# Editing a minibinder against a DUF3717 protein

The target is a DUF3717 domain-containing protein from Burkholderiaceae.

Target sequence: MAKILSREQVEMAINRCRDANPPMNGMLSAPLSAMAKVLGLMLWSRVPEIDIEQFGREVVDLYSLWGRD

Starting minibinder: MSERERERERRERRERLLEVIEELEERIEDGKEEARELEREAKRIDDPEERRRRLNDIRQKYGTKIGGLVYELRVARRELREADAA

Predicted complex (target, then binder):
């Protein structure tokens, strides 16, 4: 499994998690919030790819779960 | 009564979403200003290697924090558009 994800892969996984765990009254579920920080850093840093290991095991596990084809 | 209840719930939800959006916008601006201040201090560091490490740390920390808030803001704004379209 790749630890370096493109913006498309990050967004795809986030969208899948959001669909399964919809926000309520503007509040994100805990897993969605954790995953969103990855996209946030990518947009802030303007990078096309990111090493998700820097965010810790829980984030890596979330992207493994929601990033499956 | 049920029509009146639905209208009240839509209004209350809209008000909550607007409040959430305003709070997120404020937190984002506060975070950006805080990051800028820390970057100004870091740029005064004489040692180029230490300066670079400090700037990278600031950008990582605040990029993660602000980026998460920006995504939350995007979600809240989407919910508001969907509520207004109903």

The structures and binding effects described here may be plausible, but all are computed rather than measured.

## Step 1

Q: On binder helix 2, Gln60 rests against target Leu41 and hydrogen-bonds to Gln54, while Glu72 contacts target Leu28. What do Q60T and E72H do?

A: Predicted affinity rises sharply, and this becomes the working design. His72 keeps the Leu28 contact and hydrogen-bonds to the backbone of target Gly26, while Thr60 only grazes its neighbors. The new bond may explain the gain, though neither edit is tested alone.

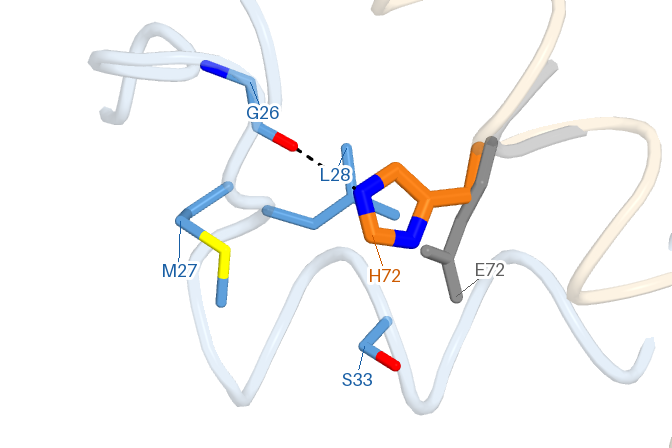
E72H, with the old side chain gray, the new one orange, and target Gly26, Met27, Leu28 and Ser33 blue. In every panel, a dashed line is a polar contact in that particular model; the text goes by what most predictions agree on, which may be fewer bonds.

## Step 2

Q: Binder Thr60 grazes target Leu41 and Gln54, Gly68 skims target Ala36, Lys37 and Gly40, and Glu79 hydrogen-bonds to the target backbone at Asn25 and Gly26. How do T60D, G68A and E79D fare?

A: The calculation strongly disfavors them and yields no reliable complex, so they are dropped. The shorter Asp79 may fall short of the loop, or Ala68 may crowd the target helix.

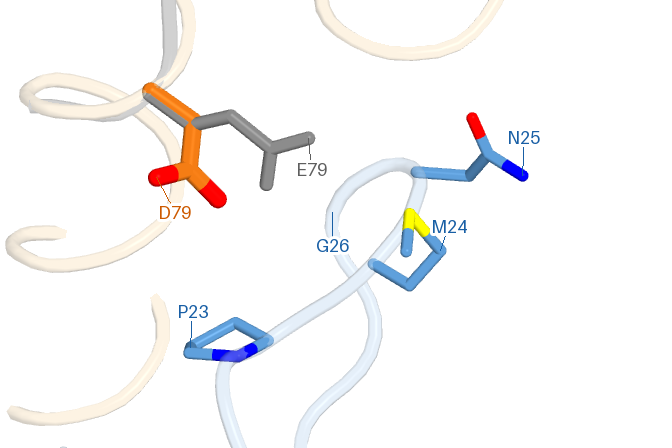
E79D overlaid on the earlier pose, near target Asn25 and Gly26.

## Step 3

Q: Binder Tyr71 nestles among target Ile14, Leu28, Leu32 and Ala36 and hydrogen-bonds to Arg18. Binder Gly63 skims target Gly40, Leu41 and Trp44, and Glu79 holds the loop. What follows from G63S, Y71E and E79L?

A: The variant is predicted to bind far worse and is discarded. Its placement is uncertain, but putting a charge in the tyrosine's hydrophobic pocket is a likely cost.

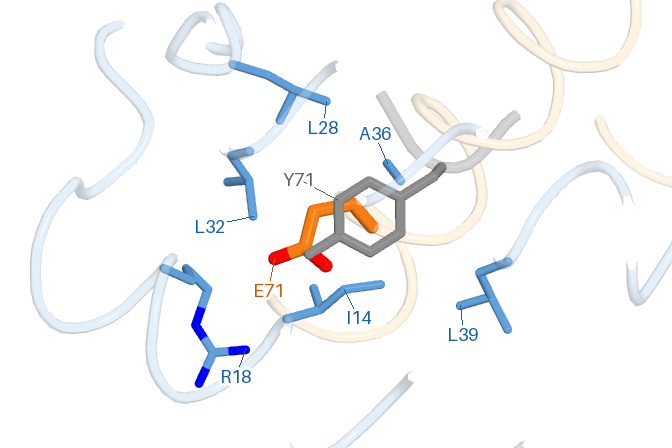
Y71E among target Ile14, Arg18, Leu28 and Leu32.

## Step 4

Q: Leu17, on binder helix 1, leans on target Asn25, and Tyr71 bonds to target Arg18. What about L17A with Y71F?

A: Predicted affinity falls steeply, with no dependable structure, and the working design stands. Phenylalanine keeps the ring but lacks the hydrogen-bonding hydroxyl. That loss, the shortening of Leu17, or both could be responsible.

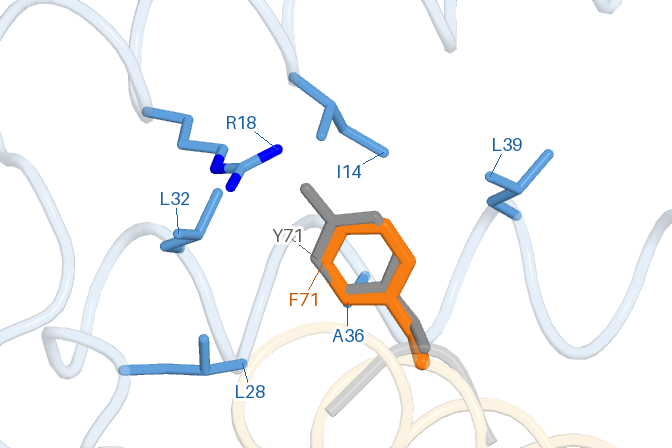
Y71F beside target Arg18, Ile14, Leu28 and Leu32.

## Step 5

Q: Binder Lys32 brushes target Trp44, Thr64 meets target Lys37, and Val75 sits against target Pro23 and Leu28. Do K32V, T64E and V75M help?

A: They underperform badly in silico and are dropped. Glutamate might have paired with Lys37, and methionine may be too long for the valine's site, but without a credible complex the cause stays open.

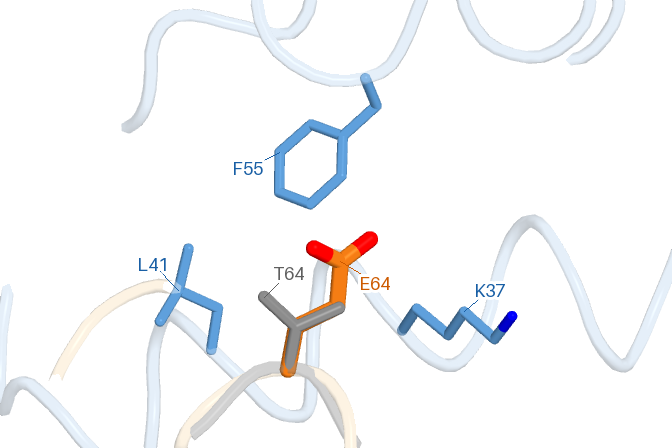
T64E superimposed on the earlier pose, near target Lys37, Leu41 and Phe55.

## Step 6

Q: Binder Val20 touches target Gly26, while Lys32 and Thr60 make only glancing contacts. What happens with V20G, K32V and T60I?

A: The set is expected to reduce affinity greatly and is not kept. No binding mode is clear. Glycine removes the side chain that meets the loop and may also destabilize helix 1.

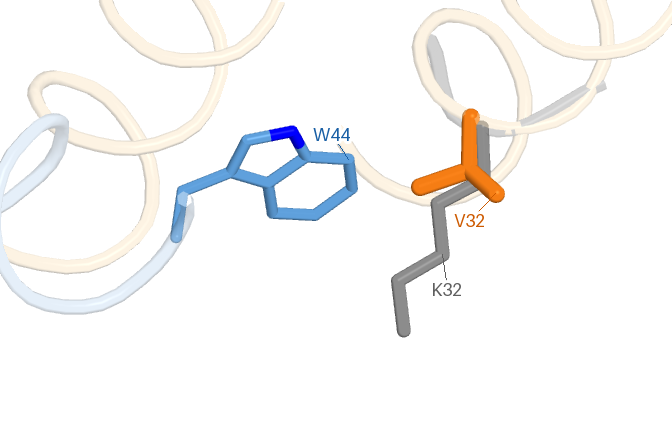
K32V placed on the earlier pose, beside target Trp44.

## Step 7

Q: Binder Lys32 and Gly63 both lie at the edge of target Trp44. How do the aromatic edits K32Y and G63F perform?

A: Far worse binding is predicted, and both are rejected. Rings can stack with tryptophan, but no trustworthy structure shows that here. Phe63 may simply lack room.

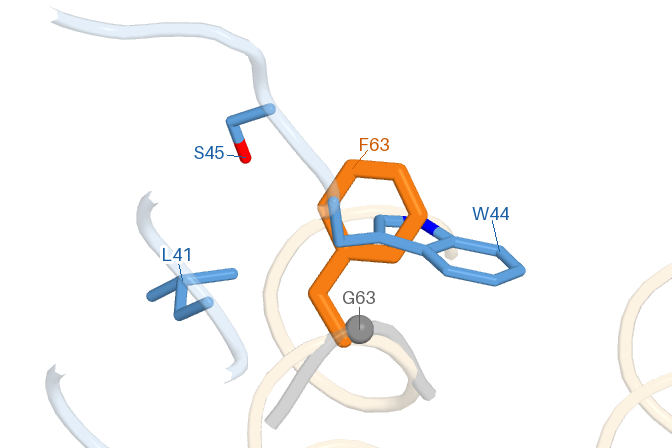
G63F overlaid on the earlier pose, near target Leu41, Trp44 and Ser45.

## Step 8

Q: Binder Gly68 makes faint contact with target Ala36, Lys37 and Gly40. What does G68Y do alone?

A: Predicted affinity falls, so glycine stays. Tyr68 does lie against target Leu28, Ser33, Ala36 and Lys37, so lack of contact does not explain the loss. Its bulk may disturb how the helix sits.

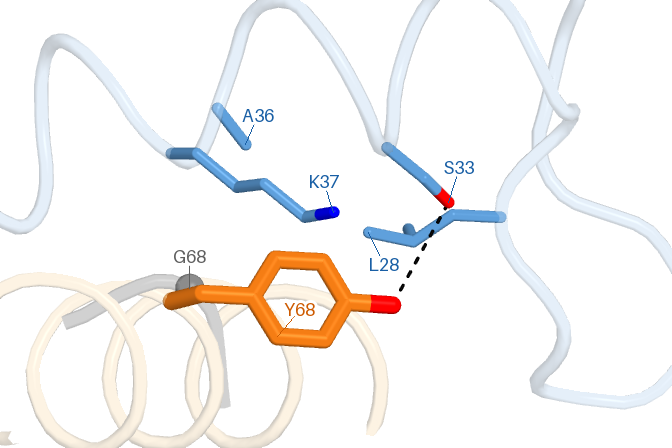
G68Y with target Leu28, Ser33, Ala36 and Lys37.

## Step 9

Q: Binder Gly63 faces target Gly40, Leu41 and Trp44, and Thr64 touches target Lys37. What comes of G63V with T64E?

A: The pair is heavily disfavored by the calculation, cannot be placed reliably, and is dropped. Branched valine may crowd the target, although T64E has now appeared in two losing variants.

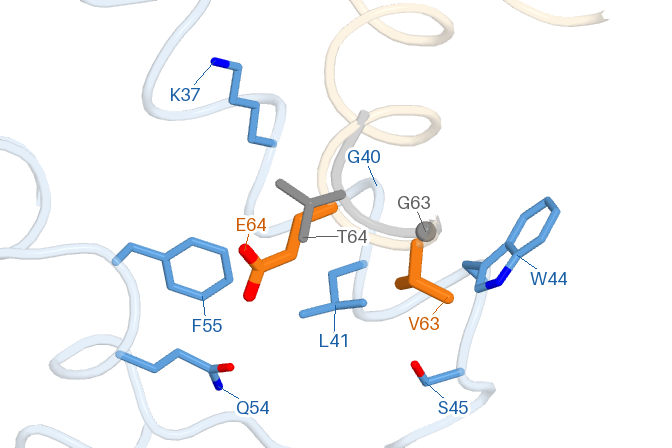
G63V and T64E on the earlier pose, near target Lys37, Gly40, Leu41 and Trp44.

## Step 10

Q: Binder Tyr71 fills the pocket beside the target's positively charged Arg18. How does Y71D fare?

A: Predicted affinity plunges, leaving no convincing complex, and tyrosine is retained. Any attraction to Arg18 apparently cannot repay the loss of the ring and the cost of burying a charge.

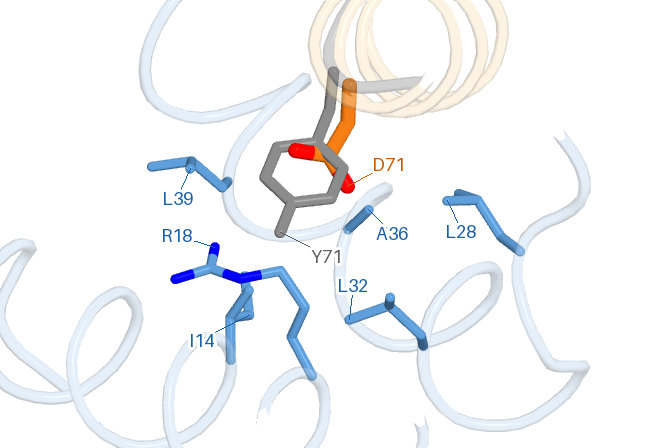
Y71D overlaid on the earlier pose, among target Ile14, Arg18, Leu28 and Leu32.

## Step 11

Q: Binder Gly67 just meets target Gly40. What is the effect of G67N?

A: It is predicted to bind much worse, with its position unresolved, so Gly67 remains. Facing glycines let helices approach closely, and asparagine probably wedges them apart.

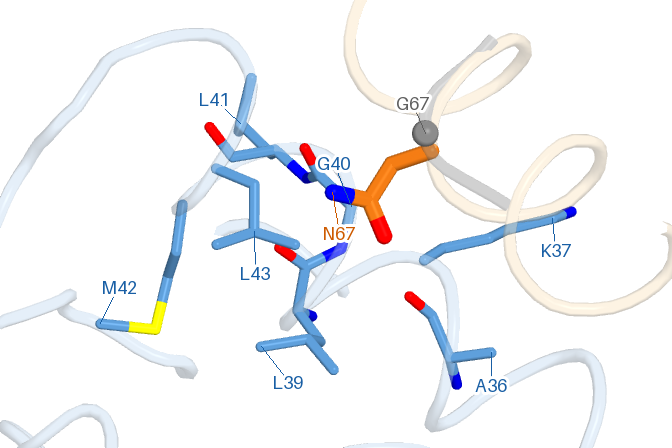
G67N set on the earlier pose, near target Ala36, Gly40 and Leu41.

## Step 12

Q: Binder Arg59 lightly touches target Leu41 and Trp44. What does R59H bring?

A: It greatly underperforms in silico and is discarded. With no reliable structure and so little contact to lose, the size of the drop is unexplained.

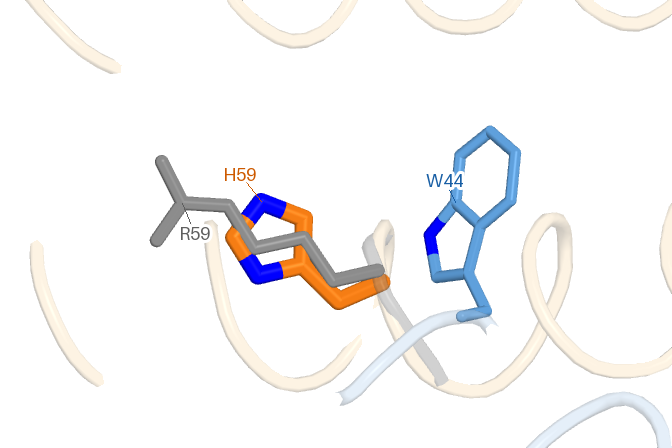
R59H overlaid on the earlier pose, beside target Trp44.

## Step 13

Q: On binder helix 1, Val20 contacts target Gly26 and Lys32 brushes target Trp44. How do V20M and K32I compare?

A: They are expected to reduce affinity sharply, and neither is kept. The geometry is uncertain. Methionine may crowd the loop, or Lys32 may matter more than its light contact suggests.

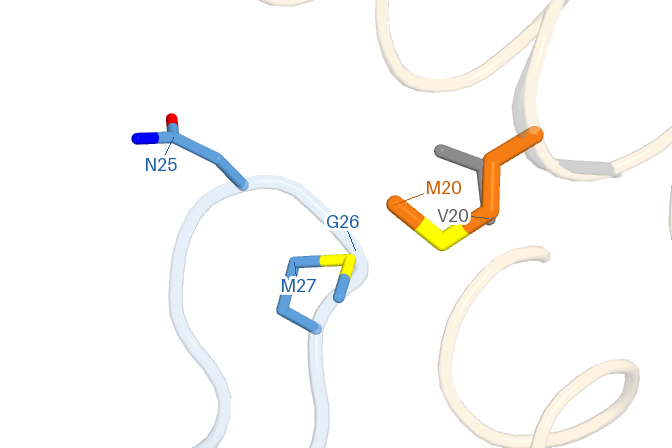
V20M on the earlier pose, near target Asn25, Gly26 and Met27.

## Step 14

Q: Binder Gly63 skims target Gly40, Leu41 and Trp44. What does G63W do by itself?

A: The calculation strongly disfavors it and settles on no dependable arrangement. Glycine stays, and this lone edit supports the inference that position 63 has little room.

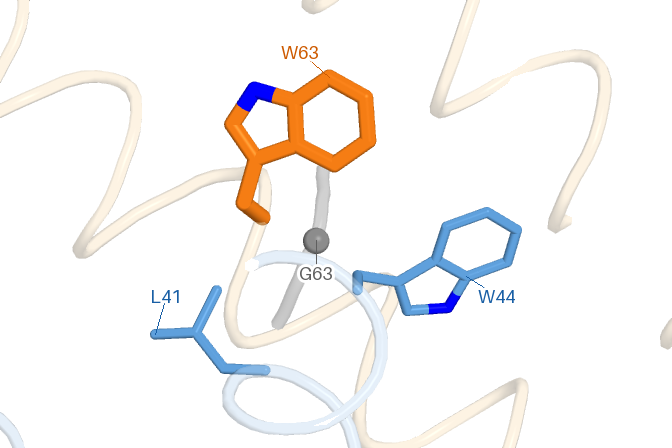
G63W beside target Leu41 and Trp44.

## Step 15

Q: Binder Arg59 still only grazes target Leu41 and Trp44. What about R59N?

A: Predicted affinity rises, and R59N joins the working design. Asn59 hydrogen-bonds to target Trp44 and Ser45. Its short amide seems to offer a geometry that neither arginine nor histidine supplies.

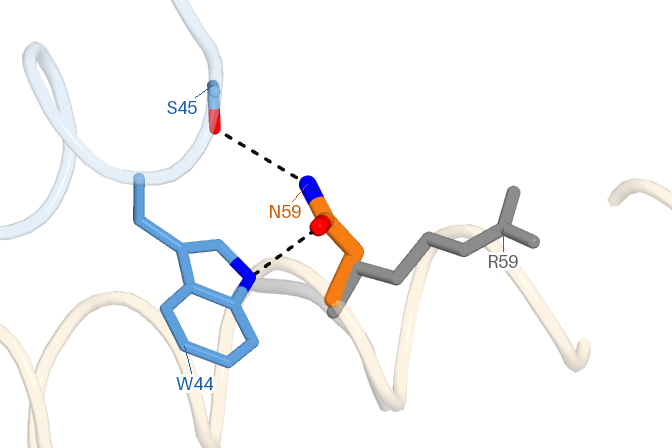
R59N with target Trp44 and Ser45.

## Step 16

Q: Binder Thr64 rests on target Lys37, and Glu79 bonds to the backbone of target Asn25 and Gly26. What do T64V and E79K do?

A: Much weaker binding is predicted, with no clear placement, and both are dropped. A lysine side chain cannot accept hydrogen bonds as glutamate does, which may release the loop. Val64 could also contribute.

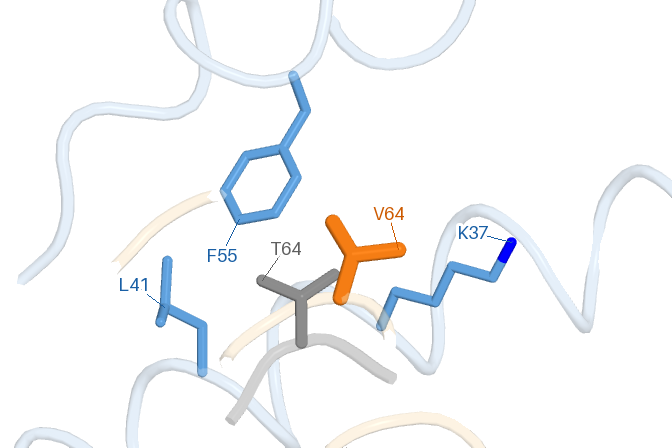
T64V near target Lys37, Leu41 and Phe55.

## Step 17

Q: Binder Thr64 and Glu79 hold those same contacts, while Lys65 has no stable target partner. How do T64A, K65E and E79Q fare?

A: They outperform the working design in silico, and all are carried forward. Glu65 forms a salt bridge with target Lys37, which Ala64 now only brushes. Gln79, whose amide can donate and accept hydrogen bonds, engages the backbone of target Pro23 and Gly26. Binder Arg78 also no longer sits near the like-charged target Arg18. Any of these changes may help.

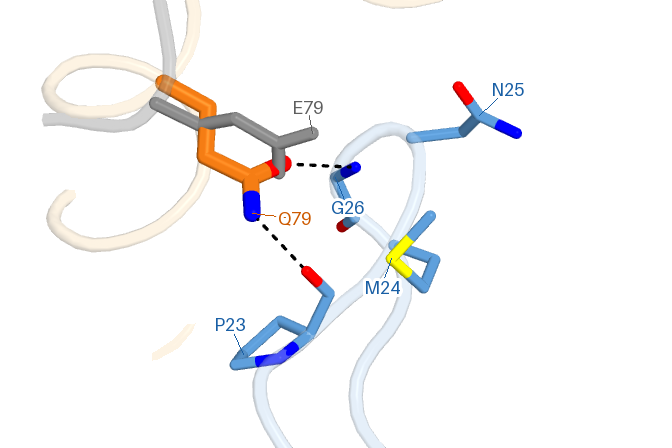
E79Q beside target Pro23, Met24, Asn25 and Gly26.

## Step 18

Q: Binder Gly63 skims the target helix, and Val75 contacts target Pro23 and Leu28. What happens when G63A and V75L each add one carbon?

A: Predicted affinity falls steeply, and the working design is unchanged. Ala63 presses against target Leu41 and Trp44, Leu75 additionally reaches target Arg18, and binder Arg78 is again close to Arg18. The added bulk may shift the helix and restore that repulsion.

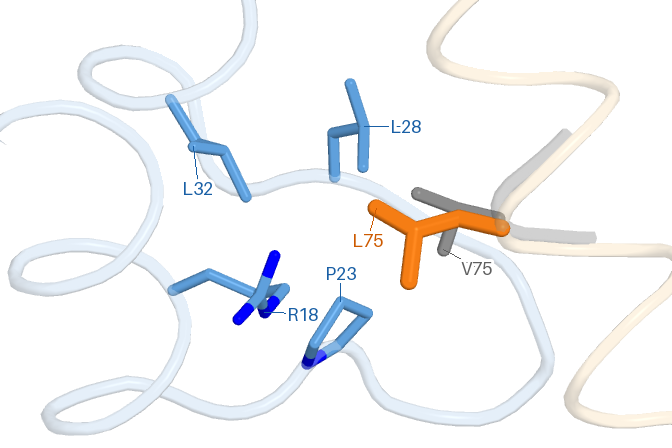
V75L among target Arg18, Pro23, Leu28 and Leu32.

## What this target wants

The best design comes from step 17. It carries R59N, Q60T, T64A, K65E, E72H and E79Q, has a confidently modelled interface, and is predicted to bind far better than the start.

Final sequence: MSERERERERRERRERLLEVIEELEERIEDGKEEARELEREAKRIDDPEERRRRLNDINTKYGAEIGGLVYHLRVARRQLREADAA

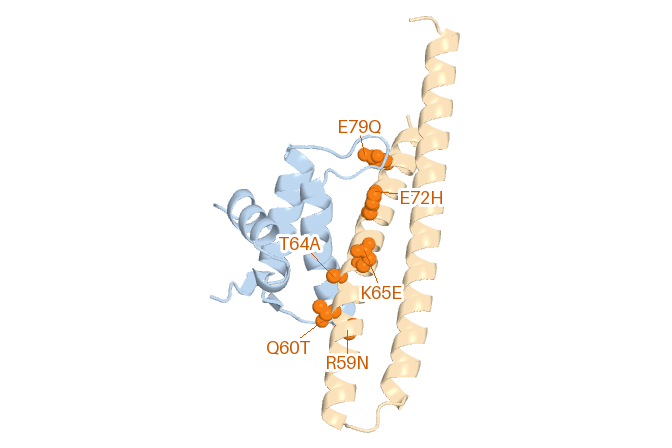
The final complex, with the target pale blue, the binder pale orange, and side chains changed from the start as orange spheres.

The predictions favor a tyrosine at binder position 71, with its ring among target Ile14, Leu28, Leu32 and Ala36 and its hydroxyl toward Arg18. At the target loop, they favor side chains that hydrogen-bond to backbone, as binder His72 and Gln79 do, alongside a compact hydrophobic Val75. Helix 1 supports this contact, with Arg16 and Leu17 meeting target Asn25 and Val20 meeting target Met27.

Along the target helix, the favored design offers Trp44 a short amide at binder position 59 and a hydrophobic Ile66, and it offers Lys37 an acid at position 65. The evidence for positions 65, 72 and 79 comes from combined edits, so their individual worth is uncertain.

The calculations argue against an acid at position 71, against enlarging binder Gly63, Gly67 or Gly68 and, more tentatively, against positive charge near target Arg18. Those glycines make little contact themselves, but their small size probably lets the rest of the interface close.